# Substitutions in a nanobody against a Roseburia cyclophilin-like fold protein

The target is a cyclophilin-like fold protein from Roseburia, possibly a single domain of it.

Target sequence: MVRIQIANQTGTAEALLNDTVAARDFARRLPCTLVAVPVEDGYEAVTAKGCYDPMESVDHFASGDLVWSGGKLLFCARERAVRRPGGIMVIGHMKAGGASWQKLMGEKLSLAVIHETSRKGE

Starting nanobody: QVQLVEYGGGSVQAGGYLRLSCVASGSISSIKKTGWYRQAPGKERELVASISSDGITYYADSVKGRFTISRDNAKNTVYLQMNSLKPEDTAVYYCAAIKYGSNGIKYWGQGTQVTVSS

In silico complex, binder last:
Amino acid sequence: MVRIQIANQTGTAEALLNDTVAARDFARRLPCTLVAVPVEDGYEAVTAKGCYDPMESVDHFASGDLVWSGGKLLFCARERAVRRPGGIMVIGHMKAGGASWQKLMGEKLSLAVIHETSRKGE
Amino acid sequence: QVQLVEYGGGSVQAGGYLRLSCVASGSISSIKKTGWYRQAPGKERELVASISSDGITYYADSVKGRFTISRDNAKNTVYLQMNSLKPEDTAVYYCAAIKYGSNGIKYWGQGTQVTVSS
């Protein structure tokens, strides 16, 4: 699993990316900047299109999930079942509990991989 | 954990048919999805079809209408019925499974060769 930092001028948050093809593809494109704007299910940003494996799709997301769909990244602020053929890609989850990360949204965000020197992932 | 073994590969002429079997053993109650991938020489491995534990199926566009995935729970076996085979279906076919609670980790079979001659 890959840890990422999400930051702006006012604060930071962390997320864990999972081992899906879409998550690994997203991580390869970091660092990046994006703006996540309010939508019904949370905050959504335009991002580059990338690779994914349809077998890894799911039909549900939870609050704190990072959902990738065809060039968009959704920071989920609620739980929802998805009624799409083929489903959606959950690529990661916001690390700390609660909704503190939502205060960062609406402004330009810097996203970067957090590199560790310890035996991560053993 | 989970072990997968593919059966049923072989050579056929174009327009023919084959049925592949993927027999699962080990912690099979934890399997969420099973799928068939294929890899032709010089190409990337691609998902062909999948079936979830609750019976929802997926097919790649290149095989829709020709291939059918199904499951026999009594035999712990997932089948791929391949009809109207074309030379472009020639590949090594791999069975793969994803378990509940895994982070996208796939368990792979060894693969079975399918060759379709014109």

The target's site centres on a short helical stretch, P54, M55 and E56, and the loops around it. It offers nonpolar side chains flanked by acidic ones.

In the starting nanobody, K33, Y37, L47 and I98 surround target M55, while L47 and Y58 lie against target P54. Binder K33 hydrogen-bonds to the target backbone at M55 and S57, Y37 hydrogen-bonds to target D53, and K106 forms salt bridges with target D53 and E56. Numbering is sequential along each chain and follows no antibody scheme.

All structures and outcomes here come from computation, not from an assay. Each trial modifies the template, meaning the best design so far.

## Trial 1: Y58R+G104E+K106Q

Given Y58R+G104E+K106Q, predicted binding drops. The substitutions remove a ring from target P54, put an acid near target E56 and neutralize the lysine that pairs with target D53 and E56. Charge mismatch is plausible, but the variant has no reliable placement and no single substitution can be blamed.

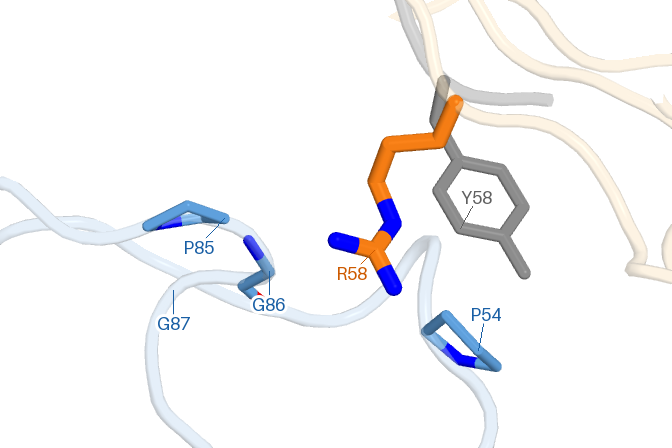
Y58R near target P54 and P85, with the old side chain gray, the new one orange and target residues blue. Throughout, dashed lines are the polar contacts of just the one model drawn; the discussion ignores those that don't recur across predictions.

## Trial 2: K33Q+G35V+Y58L

Once K33Q+G35V+Y58L is introduced, the modelled interaction weakens. Glutamine may not reproduce the lysine's hydrogen bonds, valine adds bulk beside target M55, and leucine replaces the ring against target P54. The new contacts are too uncertain to separate these effects.

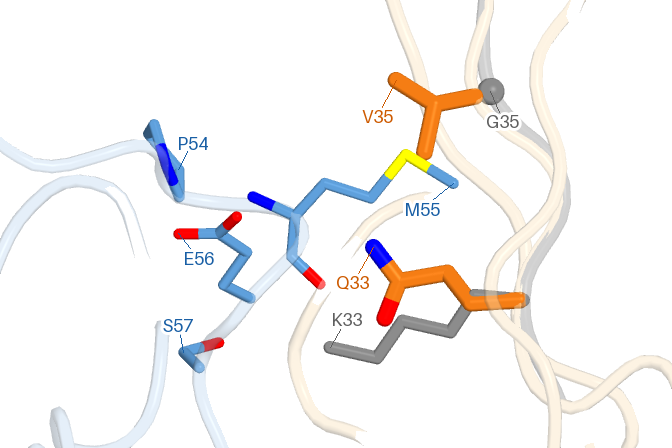
K33Q and G35V, laid onto the earlier pose, with target P54, M55, E56 and S57.

## Trial 3: Y58W+N103L+G104Y

When Y58W+N103L+G104Y enters the template, predicted binding is weakened. Beforehand, binder N103 only grazes target N18, D19 and T20, and G104 grazes target E56. Greasier side chains may suit these polar neighbours poorly, or tryptophan may fit target P54 less well, but no dependable pose settles the matter.

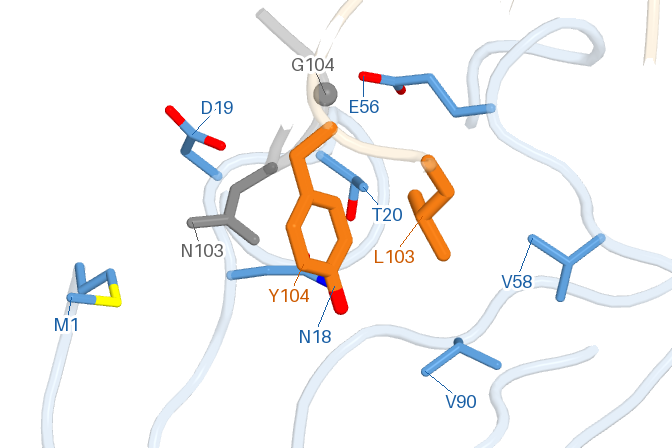
G104Y and N103L with target N18, D19, T20 and E56.

## Trial 4: I28V

I28V against the template is a predicted tie. Binder I28, in CDR1, has no consistent target contact, which may be why shortening it matters little. The variant's placement is uncertain, and the template keeps isoleucine.

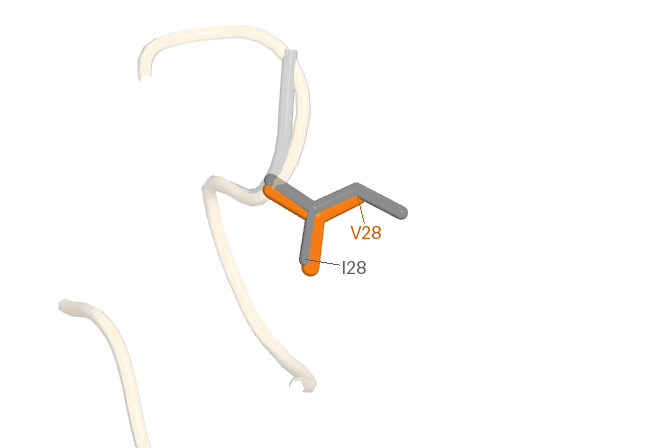
I28V, laid onto the earlier pose, with no target residue close enough to draw.

## Trial 5: G35M

As a result of G35M, predicted affinity decreases. Binder G35 just reaches target M55. Glycine has no side chain, so methionine may take up room that the target needs, although the new arrangement is unresolved.

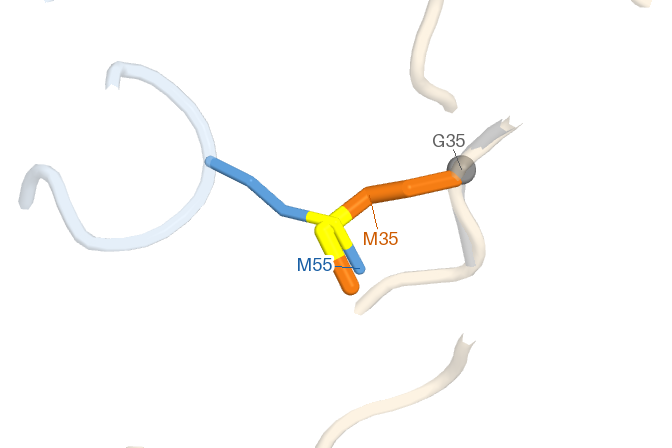
G35M, laid onto the earlier pose, with target M55.

## Trial 6: N103G+G104F+K106A

The N103G+G104F+K106A variant underperforms the template in computed binding. Two lightly contacting CDR3 residues change, and alanine cannot form the salt bridges to target D53 and E56. Losing that charge may hurt, but it is not tested alone and the resulting pose is unreliable.

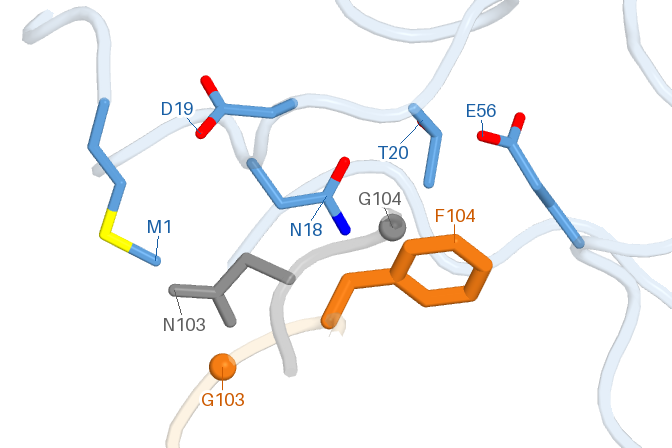
N103G and G104F with target N18, D19, T20 and E56.

## Trial 7: I98A

Given I98A, predicted binding rises. In CDR3, isoleucine presses against target M55, whereas alanine hardly reaches it, and binder S50 now packs against that methionine. The smaller side chain may let M55 settle more comfortably into the nanobody, so giving up a contact need not be a loss. I98A is carried forward.

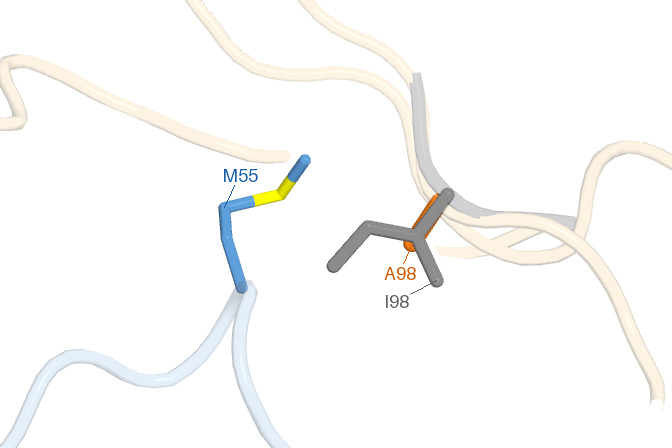
I98A, with the old binder laid onto the new pose, beside target M55.

## Trial 8: G35P

Once G35P is introduced into the new template, the modelled interaction weakens sharply. The light contact with target M55 gives way to an uncertain pose. Proline adds bulk, restricts the backbone and removes an amide hydrogen, any of which could disturb this surface.

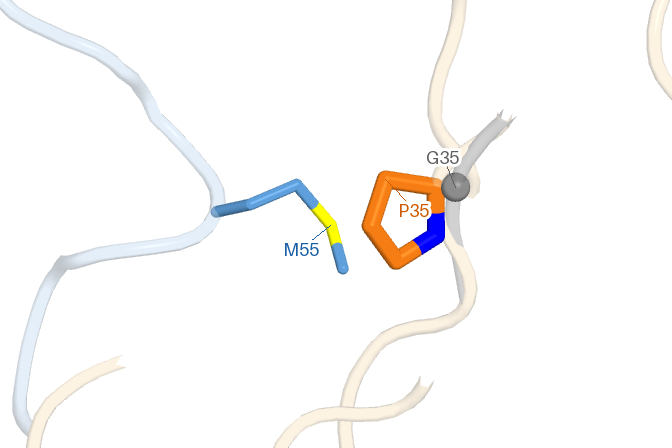
G35P, laid onto the earlier pose, with target M55.

## Trial 9: G35L

When G35L enters the template, predicted binding is greatly weakened. Leucine would ordinarily be a good nonpolar partner for target M55, yet no convincing complex emerges. This suggests that space matters more here than hydrophobicity.

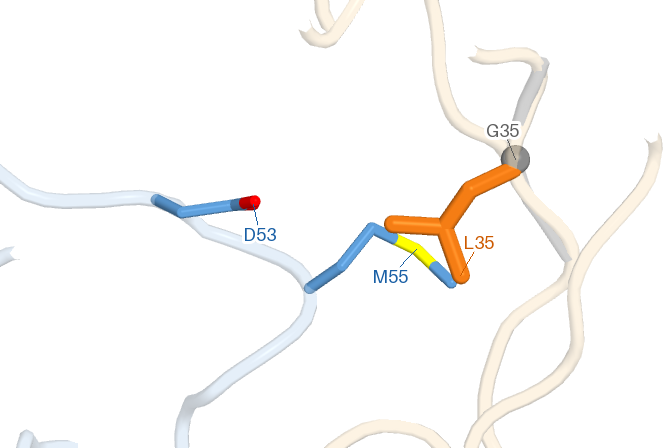
G35L, laid onto the earlier pose, with target D53 and M55.

## Trial 10: G35A+I56A+A96L

Comparing G35A+I56A+A96L with the template gives the template a large predicted advantage. Binder G35 and A96 both skim target M55, while I56 skims target P85. Enlarging two neighbours of the methionine could crowd it, but the new contacts and each substitution's share are unknown.

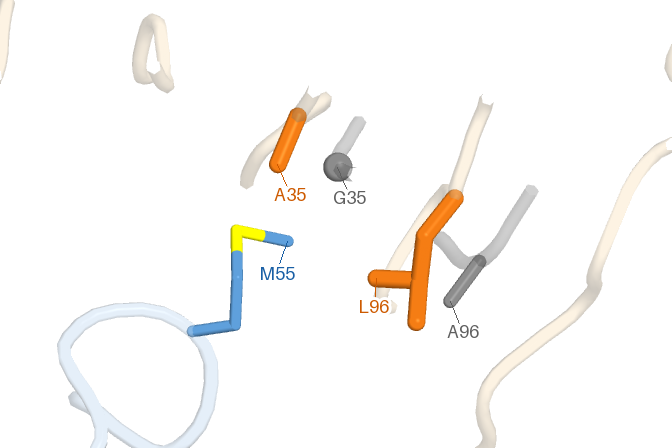
G35A and A96L with target M55.

## Trial 11: Y58R

As a result of Y58R alone, predicted affinity decreases. Tyrosine in CDR2 rests against target P54, and aromatic faces generally pair well with proline rings. Flexible, charged arginine probably replaces that surface poorly, though it cannot be placed with confidence.

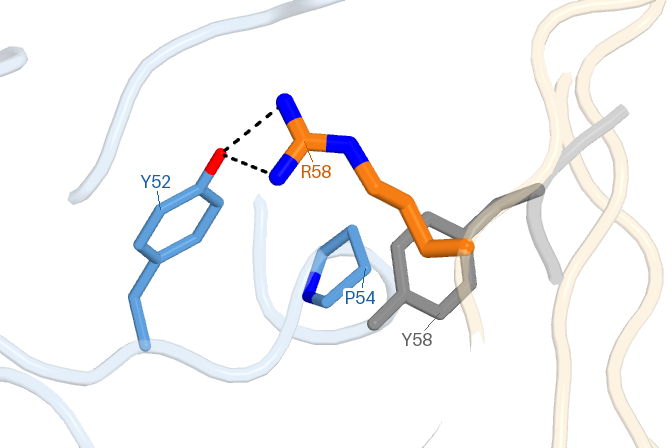
Y58R with target Y52 and P54.

## Trial 12: G35D

The G35D variant falls far short of the template in computed binding. Aspartate would bring both bulk and charge to where glycine borders nonpolar target M55. Burying an unpaired charge is usually costly, although no trustworthy pose confirms that it happens here.

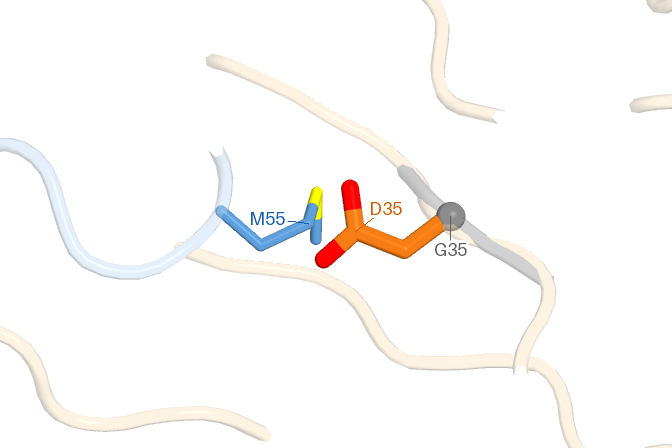
G35D, laid onto the earlier pose, with target M55.

## Trial 13: N103Y

Given N103Y, predicted binding stays level. In the current template, binder N103 lies against target V58, and tyrosine does the same. The ring appears to be tolerated without adding anything useful, so asparagine stays.

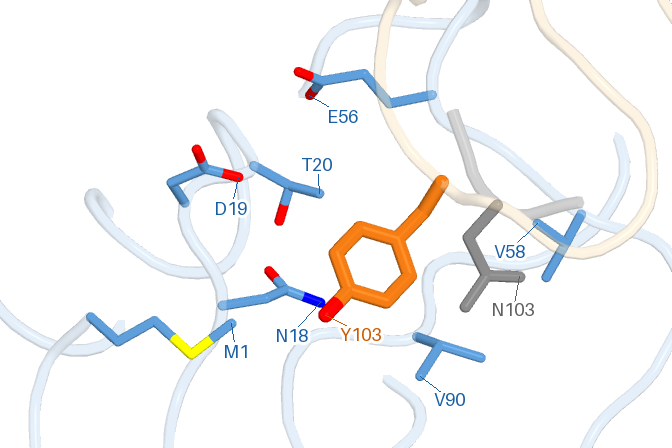
N103Y with target V58 and others including N18, E56 and V90.

## Trial 14: A96H+Y100K+S102N

Once A96H+Y100K+S102N is introduced, the modelled interaction weakens greatly. The original CDR3 residues make glancing contacts with target M55, D59 and V58, respectively, and the variant has no clear placement. Histidine may crowd the methionine, but the other substitutions could also be responsible.

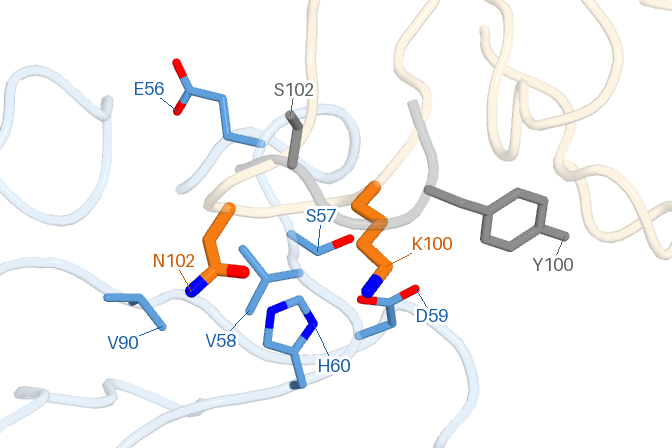
S102N and Y100K, laid onto the earlier pose, with target S57, V58, D59 and H60.

## Trial 15: G35V

When G35V alone enters the template, predicted binding is much weakened. Its contacts cannot be established, but valine branches close to the backbone and plausibly obstructs target M55. Chemically diverse replacements all fare worse than glycine, which points to a need for room or for glycine's backbone freedom.

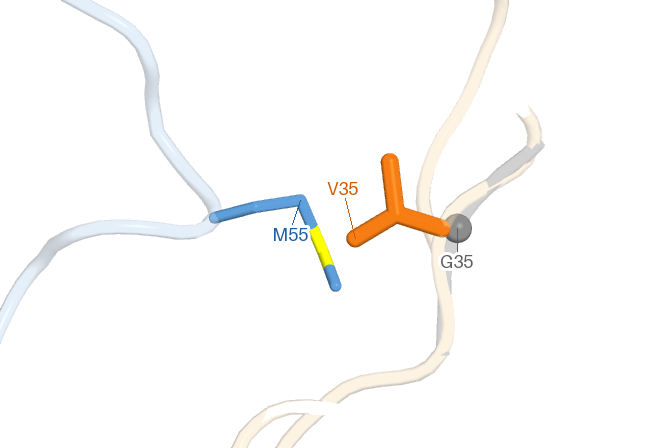
G35V, laid onto the earlier pose, with target M55.

## Trial 16: T34A

Between T34A and the template, the predicted advantage goes to the template. Threonine and alanine both make only marginal contact with target M55, so the contacts do not explain the result.

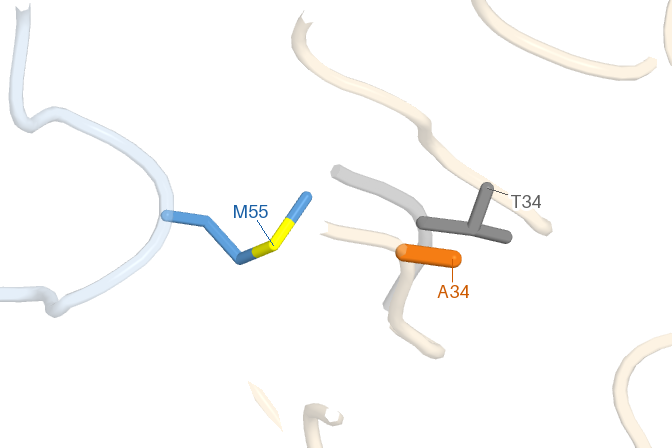
T34A with target M55.

## Trial 17: K32R+K33I+G101R

As a result of K32R+K33I+G101R, predicted affinity increases greatly. Binder K32 hydrogen-bonds only to the backbone of target S57. R32 keeps that bond, adds others to the S57 side chain and the backbone of target P85, and lies against target V58, D59 and P85. Arginine's broad tip has several hydrogen-bond donors, which may help it bridge the two loops.

Binder K33, in this template, hydrogen-bonds to target S57 and the P54 backbone while touching M55. I33 trades those bonds for nonpolar contact with both P54 and M55. Binder G101 only brushes target D59 and H60, whereas R101 uses its backbone to hydrogen-bond to D59.

Elsewhere, binder S52, D54 and Y100 close around target P85, and L47 loses its contact with target M55. All three substitutions are kept, and the credit belongs to the set.

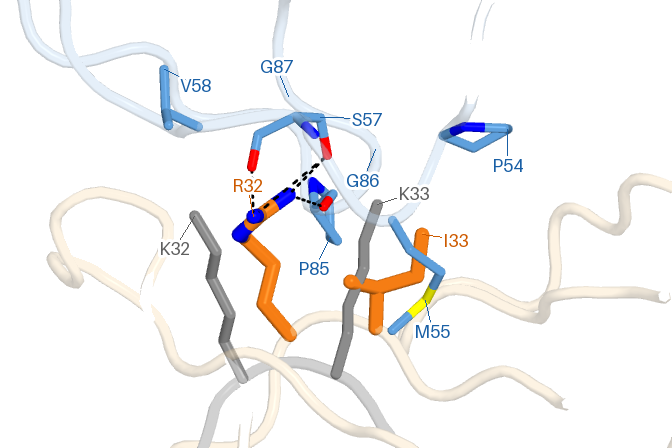
K32R and K33I with target P54, M55, S57, V58 and P85.

## The resulting design

The best design carries K32R+K33I+I98A+G101R. It is predicted to bind far better than the starting nanobody, and its interface is modelled with confidence.

Final sequence: QVQLVEYGGGSVQAGGYLRLSCVASGSISSIRITGWYRQAPGKERELVASISSDGITYYADSVKGRFTISRDNAKNTVYLQMNSLKPEDTAVYYCAAAKYRSNGIKYWGQGTQVTVSS

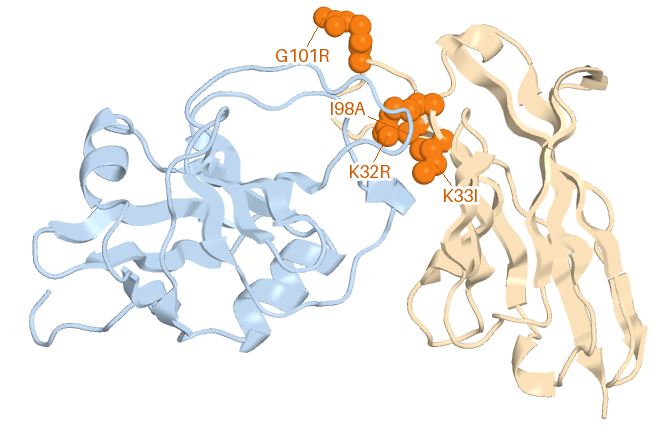
The whole final complex, with the target pale blue, the binder pale orange and side chains that differ from the start as orange spheres.

## What this target wants from a binder

The predictions favor a largely nonpolar but uncrowded cradle for target P54 and M55. Binder I33 touches both, L47 and aromatic Y58 cover the proline, and Y37, S50 and K106 flank the methionine. Binder Y37 also hydrogen-bonds to target D53, while K106 ends up contributing packing in place of its initial salt bridges. Small residues are favored nearby: glycine at binder position 35, alanine at 98 and, less certainly, alanine at 96.

Along the adjoining loops, they favor hydrogen bonds from binder R32 to target S57 and P85 and from the R101 backbone to target D59, with binder S52, D54 and Y100 gathered around P85. These features are supported only as a group.

Above all, the predictions advise against replacing binder G35. They also disfavor alanine in place of T34 and arginine in place of Y58. Enlarging A96 or neutralizing K106 looks risky too, though that evidence comes only from combined substitutions.